Client: My target is a response regulator from Telluribacter, possibly just one domain of it: MLNNVLVIDDDETSIFVTKHRIIKSGFAKNVLSFTYSHQAISYLEQLPSLTDAAPDMIFLDLNMPFMNGWKFLDLFTQHFLPRFPTTTVCILSSLIPSEEVKSTIPPYVIAFINKPLSTPDLEALINHENLESYFRSTSSNLQG

My starting binder is this nanobody: EVQLVESGGGLVQAGGSLRLSCVASGIKGGLNFMAWYRQPPGNERDWVATIMGGKLYYADSVKGRFTVSRDNAKNTLYLQMNSLEPEDTATYYCWDYNRRIWGQGTLVTVSS

How does it sit on the target?

Consultant: Every structure and outcome here is computed, and none is measured. I number residues sequentially along each chain, without an antibody numbering scheme.

The nanobody covers a proline-rich patch. In its framework, Tyr37 hydrogen-bonds to the backbone of target Pro82 and lies against Pro82 and Pro85, while Trp47 meets Pro82 and Trp102 meets Pro85. Phe33 in CDR1 rests on target Pro107. In CDR2, Met52 touches target Thr77 and Pro106, and Tyr57 touches Thr77 and Gln78.

CDR3 sets Trp95 against target Pro85 and Thr86, Tyr97 against Leu81 and Pro85, and Asn98 against Pro107. Its Arg100 lies along target Thr86 and Asn130 and hydrogen-bonds to the Thr86 backbone. Each step edits the binder and is compared with the baseline, the best design so far.

Client: Is Gly30Ser favourable or unfavourable for binding?

Consultant: Neither; it looks neutral in the prediction. This CDR1 position makes no lasting contact with the target as glycine or as serine, so the added hydroxyl has no evident partner there. The baseline keeps glycine.

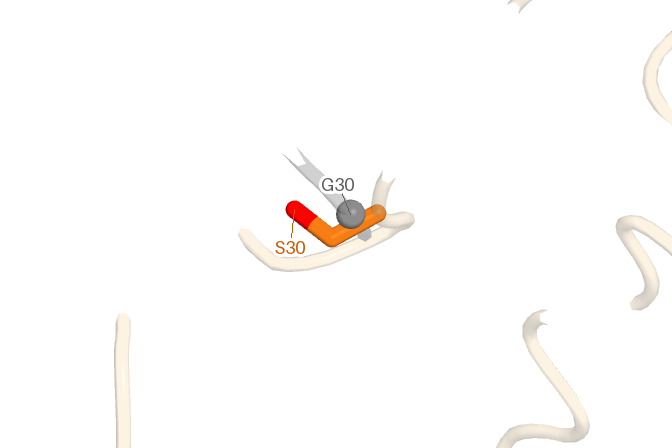
Gly30Ser, with no target residue near enough to draw; close-ups show the old side chain in gray, the new one in orange and target residues in blue. Throughout, dashed lines are the polar contacts of just the one model drawn; the text follows the consensus of the predictions, so the two can differ.

Client: I need a binder at least as good as the baseline. Does Tyr97Arg clear that bar?

Consultant: No, it is predicted to fall far short. The CDR3 tyrosine lies against target Leu81 and Pro85, whereas the arginine variant has no reliable placement on the target. A flexible, charged side chain is probably a poor substitute for a ring on that nonpolar surface.

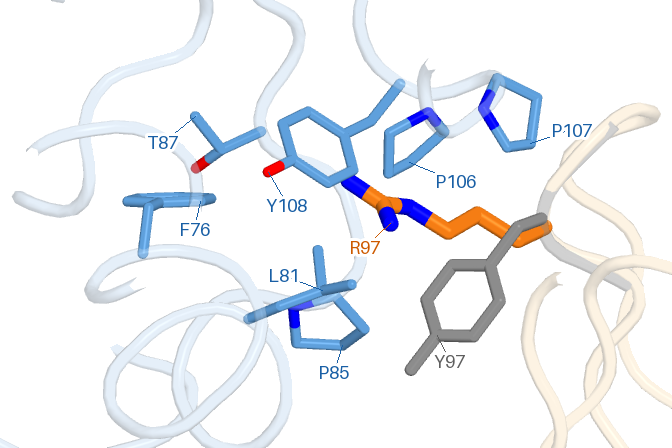
Tyr97Arg laid onto the earlier design's pose, with target residues including Leu81, Pro85, Pro107 and Tyr108.

Client: Is binding worse or better with Phe33Val?

Consultant: Worse, as modelled. Phenylalanine reaches from CDR1 to target Pro107, and with valine the binder's position becomes uncertain. Valine is also hydrophobic, but it is short and branches next to the backbone, so it may lack the reach. Phe33 stays.

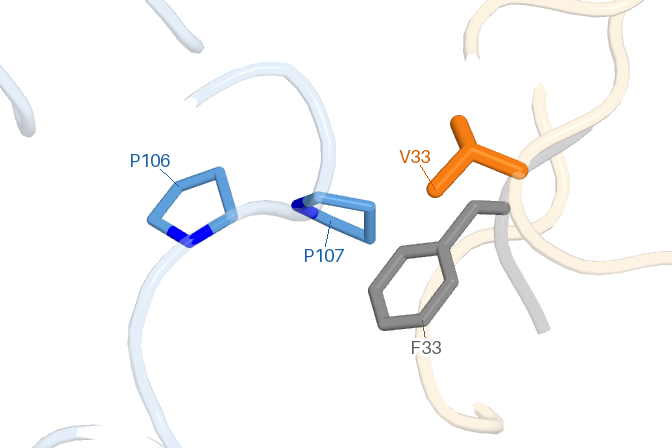
Phe33Val with target Pro106 and Pro107.

Client: Is binding better after Leu56Thr, or not?

Consultant: Better, yes, by the prediction, and this becomes the baseline. Neither side chain at this CDR2 position holds a contact with the target, so the changes lie elsewhere. Binder Phe33 now also touches target Leu81 and Tyr108, and Met52 gains Pro107, while Tyr57 leaves Gln78 and Asn98 leaves Pro107. A smaller, more polar residue may let the loops settle differently, though the contacts do not show how.

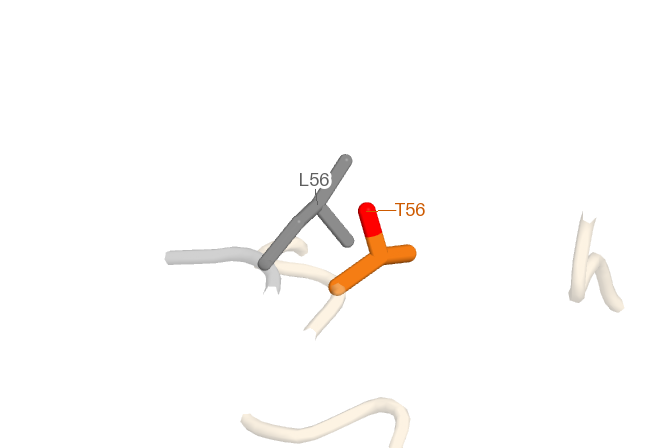
Leu56Thr, with no target residue close enough to be drawn.

Client: Is the Asn98Pro variant worse at binding than this baseline?

Consultant: Yes, it is expected to be worse. In the baseline, the backbone of Asn98 in CDR3 hydrogen-bonds to target Asn130. Proline loses that bond and rests on target Pro107 instead. Binder Tyr57 regains Gln78, but Phe33 loses Leu81 and Tyr108, and Met52 loses Pro107. Proline restricts the backbone and has no amide hydrogen to donate, either of which could disturb this loop. Asn98 stays.

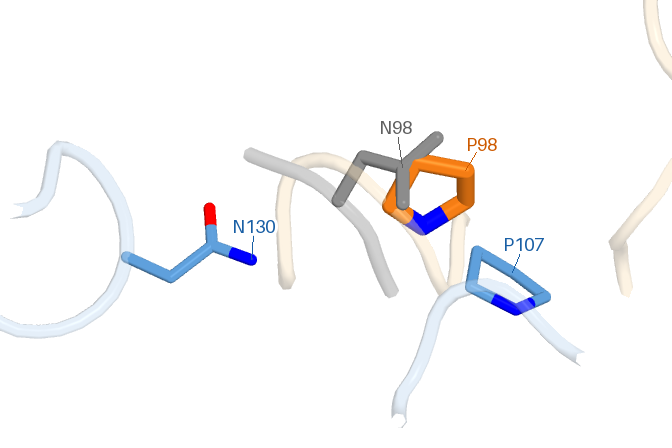
Asn98Pro with target Pro107 and Asn130.

Client: How does Phe33His alter the interaction?

Consultant: The predicted interaction is greatly diminished. Phe33 sits among target Leu81, Pro107 and Tyr108, and the histidine variant finds no dependable pose. Histidine keeps a flat ring, but its polar nitrogens probably suit this greasy spot poorly.

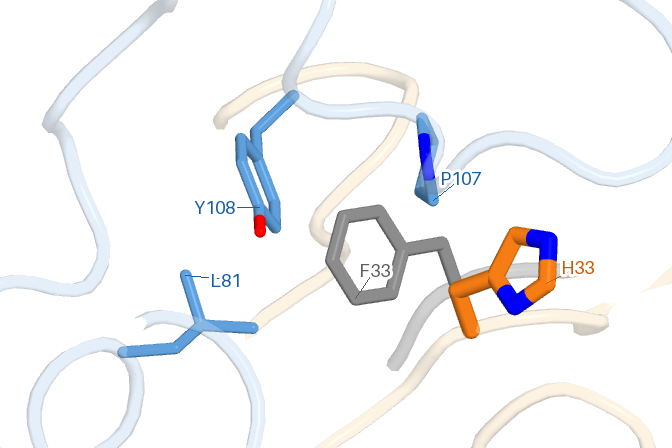
Phe33His with target Leu81, Pro107 and Tyr108.

Client: Would you call Phe33Tyr favourable or unfavourable?

Consultant: Unfavourable, as computed. Tyrosine keeps target Pro107 but loses Leu81 and Tyr108. Elsewhere, binder Trp102 gains Pro85, but Met52 loses Pro107, and the hydrogen bonds from Asn98 to target Asn130 and from Arg100 to target Tyr134 disappear. The extra hydroxyl adds length and polarity, which may be enough to shift the binder.

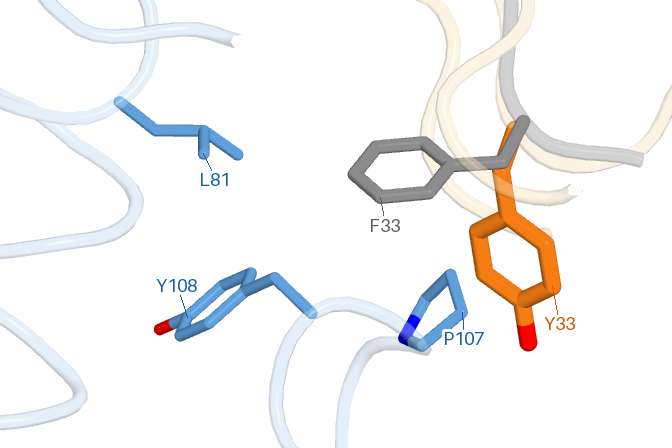
Phe33Tyr beside target Leu81, Pro107 and Tyr108.

Client: Does Phe33Trp at least match the baseline?

Consultant: No, the prediction puts it far below. Tryptophan lies against target Pro106 and Pro107, giving up Leu81 and Tyr108. Binder Asn98 picks up Pro107 while Met52 loses it, and both Asn98 and Arg100 lose their hydrogen bonds to target Asn130. I infer that the double ring is too bulky to sit where phenylalanine does. The baseline keeps Phe33.

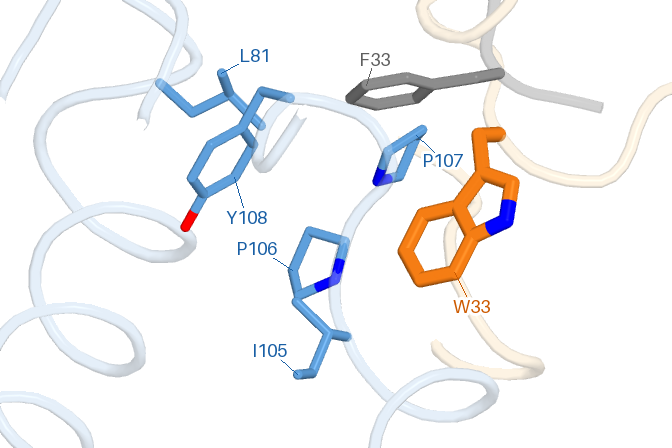
Phe33Trp with target Leu81, Ile105, Pro106, Pro107 and Tyr108.

Client: With Arg100Ser, is binding worse or better?

Consultant: Much worse, in the model. This CDR3 arginine runs along target Thr86 and Asn130, hydrogen-bonding to their backbones and to Tyr134. With serine, no convincing arrangement of the complex emerges. Serine can form hydrogen bonds too, but it is presumably too short to span these partners. Arg100 stays.

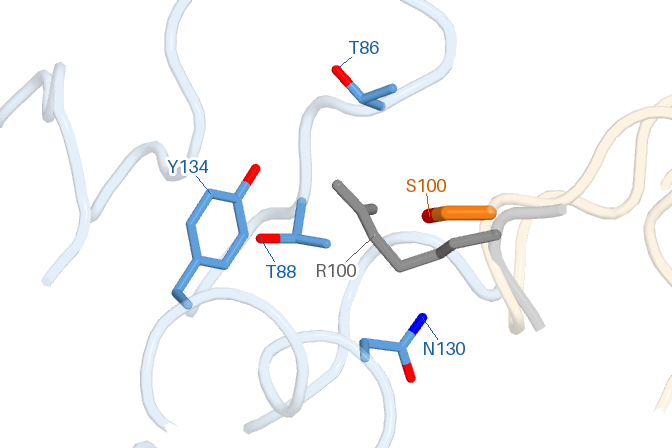
Arg100Ser with target Thr86, Thr88, Asn130 and Tyr134.

Client: Now that Thr56 is in place, is binding better after Phe33Val, or not?

Consultant: Not better; it is predicted to be far worse. Phenylalanine here touches target Leu81 and Tyr108 as well as Pro107, and valine again leaves the pose unresolved. That fits the idea that hydrophobicity needs enough length behind it at this position.

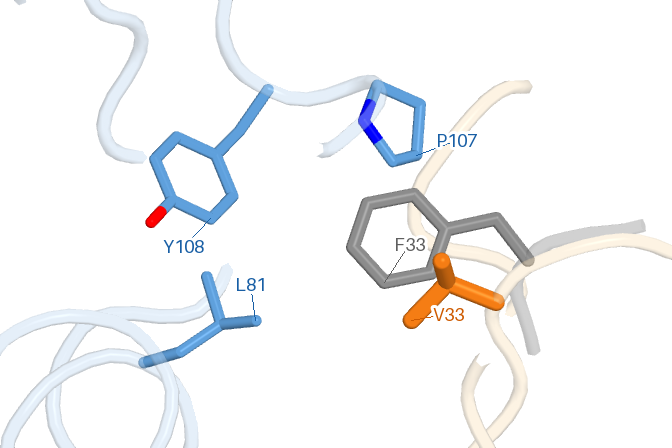
Phe33Val in the Thr56 design, with target Leu81, Pro107 and Tyr108.

Client: Is Tyr57Val a worse binder than the baseline?

Consultant: Yes, it is modelled as worse. The CDR2 tyrosine only grazes target Thr77, and valine has no persistent contact at all. So light a touch hardly explains the drop, though the ring may also help shape its own loop. Tyr57 stays.

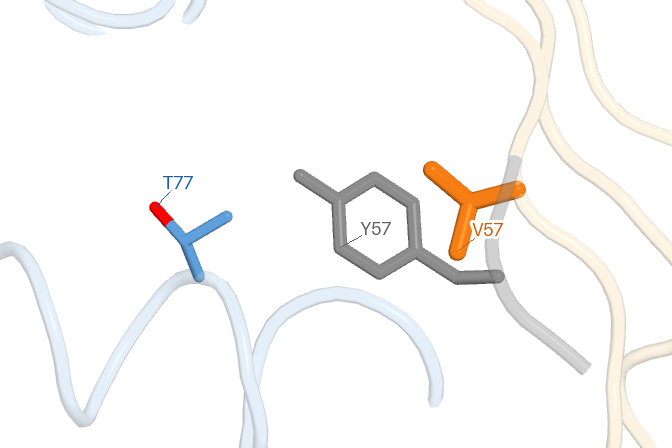
Tyr57Val with target Thr77.

Client: What does Tyr97Trp do to the interaction?

Consultant: The computed interaction is enhanced, and Trp97 joins Thr56 in the baseline. Tyrosine lies against target Leu81 and Pro85. Tryptophan instead hydrogen-bonds to the Pro85 backbone and spreads across Thr88, Tyr108, Ile110 and Asn130. Its indole offers a broad nonpolar face together with an NH donor, which seems to suit a site where side chains surround accessible backbone. The gain comes even though binder Arg100 loses its hydrogen bonds to target Asn130 and Tyr134.

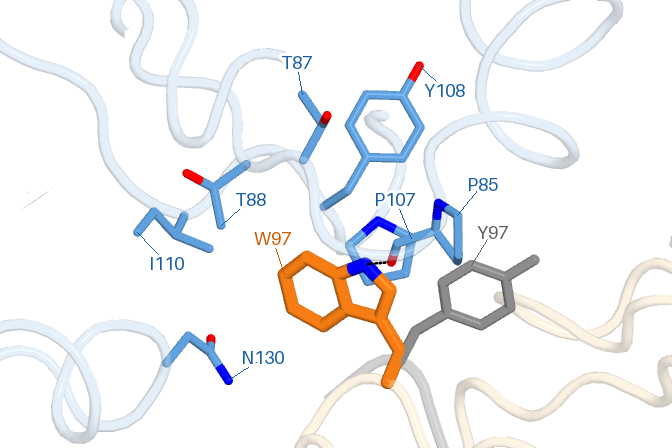
Tyr97Trp with target Pro85, Thr87, Thr88, Pro107, Tyr108, Ile110 and Asn130.

Client: On that baseline, is Arg100Gly favourable or unfavourable?

Consultant: Strongly unfavourable, the prediction says. Arg100 still lies along target Thr86 and bonds to its backbone. Glycine removes the side chain, and the binder has no clear place on the target. The Thr86 contact may be important in itself, and glycine may also loosen CDR3.

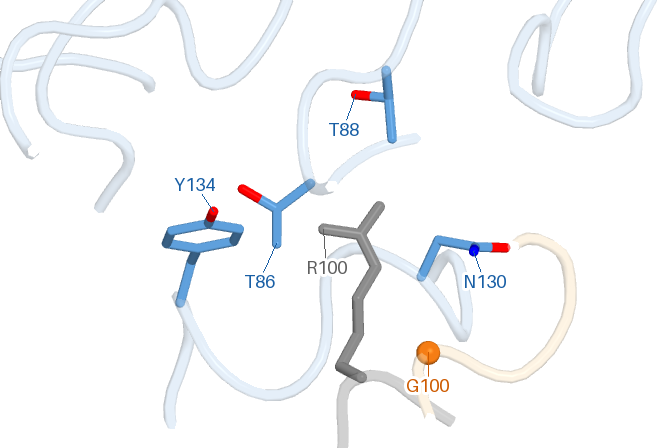
Arg100Gly with target Thr86, Thr88, Asn130 and Tyr134.

Client: Does Trp95Asp meet the bar the baseline sets?

Consultant: No, it is expected to miss by a wide margin. Trp95 in CDR3 covers target Pro85 and Thr86 and hydrogen-bonds to the Pro85 backbone. The aspartate variant yields no trustworthy complex. A small, negatively charged side chain probably replaces neither the broad ring nor its ability to donate a hydrogen bond. Trp95 stays.

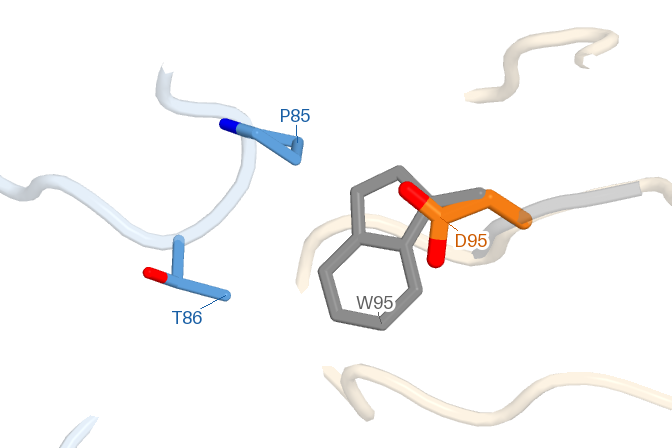
Trp95Asp laid onto the earlier design's pose, with target Pro85 and Thr86.

Client: With Trp97 present, does Arg100Ser make binding worse or better?

Consultant: Far worse again, as predicted. Arginine holds target Thr86, and serine leaves the binding mode in doubt. Since glycine fares similarly, a long side chain able to donate hydrogen bonds appears to matter here, even without the bonds to target Asn130 and Tyr134. Arg100 stays.

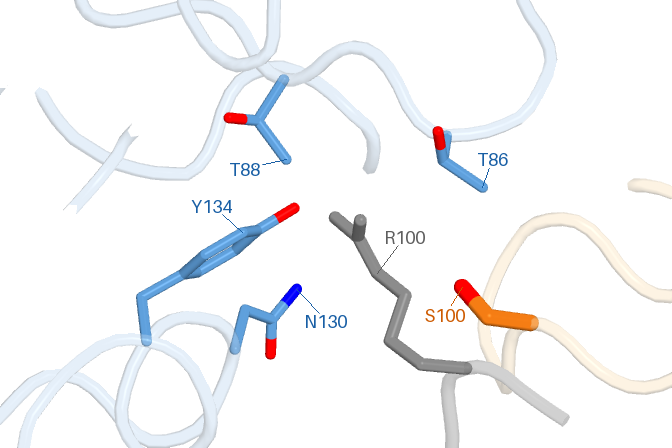
Arg100Ser in the Trp97 design, with target Thr86, Thr88, Asn130 and Tyr134.

Client: Is binding better after Asn98Arg?

Consultant: No, the modelled binding is far worse. Asn98 bonds through its backbone to target Asn130, and the arginine variant cannot be placed with confidence. Arginine could in principle make the same backbone bond, so the contacts leave this unexplained. Taken with the proline result, it suggests that the local loop shape is easily upset. Asn98 stays.

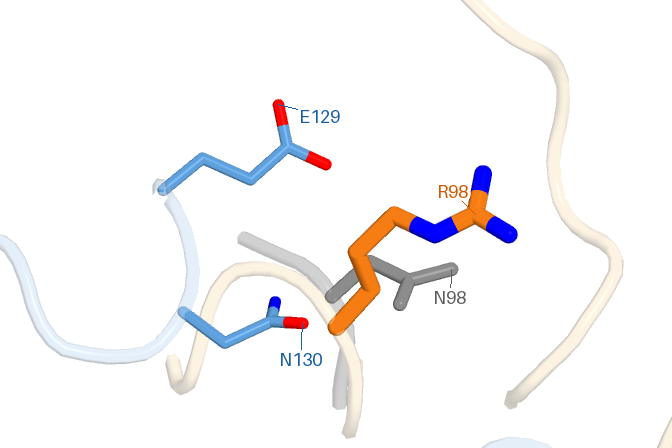
Asn98Arg laid onto the earlier design's pose, with target Glu129 and Asn130.

Client: Is Phe33Leu worse at binding than the baseline?

Consultant: No, it is predicted to be better, and Leu33 enters the baseline. Leucine touches target Leu81, Pro107 and Tyr108 just as phenylalanine does, so the partners alone do not explain the gain. My inference is a closer fit. Leucine is longer than valine, lacks the polarity of histidine and tyrosine, and is less bulky than phenylalanine or tryptophan.

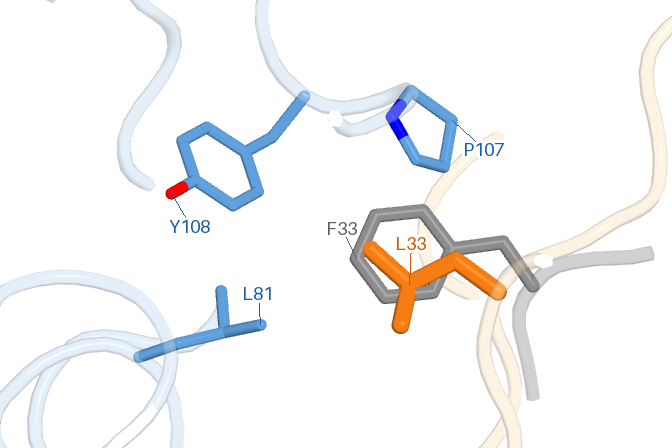
Phe33Leu with target Leu81, Pro107 and Tyr108.

Client: How does Tyr57Trp change the interaction?

Consultant: It is diminished, by the computation. Tyrosine rests against target Thr77, and tryptophan keeps that contact while adding Gln78. The extra contact brings no benefit, and the reason is unclear. With both a smaller and a larger replacement doing worse, the baseline keeps Tyr57.

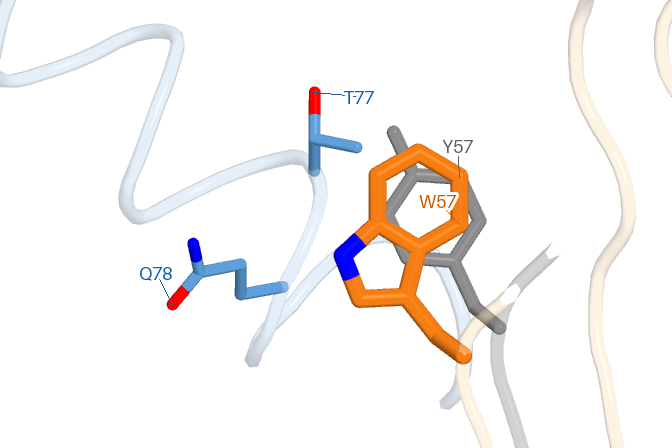
Tyr57Trp with target Thr77 and Gln78.

Client: Which design is best overall?

Consultant: The one carrying Phe33Leu + Leu56Thr + Tyr97Trp. It is predicted to bind far better than the starting nanobody, with moderate confidence in the modelled interface. Its sequence is: EVQLVESGGGLVQAGGSLRLSCVASGIKGGLNLMAWYRQPPGNERDWVATIMGGKTYYADSVKGRFTVSRDNAKNTLYLQMNSLEPEDTATYYCWDWNRRIWGQGTLVTVSS

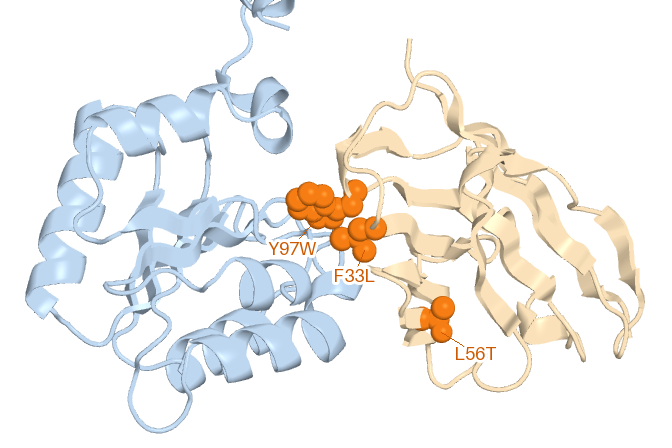
The whole final complex, with the target in pale blue, the binder in pale orange and the side chains that differ from the start as orange spheres.

Client: So what does this target want from a binder?

Consultant: The predictions favour nonpolar side chains fitted around its prolines, combined with hydrogen bonds to its loop backbone. In CDR3, they favour tryptophan at both 95 and 97. Trp95 covers target Pro85 and Thr86, while Trp97 bonds to the backbone of Pro85 and Thr87 and reaches Thr88, Tyr108, Ile110 and Asn130. Arg100 supplies a long donor for the target's Thr86 backbone, and Asn98 keeps a backbone bond to Asn130.

At binder position 33, they favour a medium-sized hydrophobic residue against target Leu81, Pro107 and Tyr108, with leucine the best of those tried. In CDR2, they prefer Tyr57 beside target Thr77, and threonine over leucine at 56, apparently for an indirect effect. Binder Tyr37 and Trp47 around target Pro82, and Met52 beside Pro106 and Pro107, also carry the interface, though no step tests them.

The predictions argue against aspartate at binder position 95, arginine at 97, proline or arginine at 98, a small residue at 100, valine or tryptophan at 57, and anything short, polar or oversized at 33.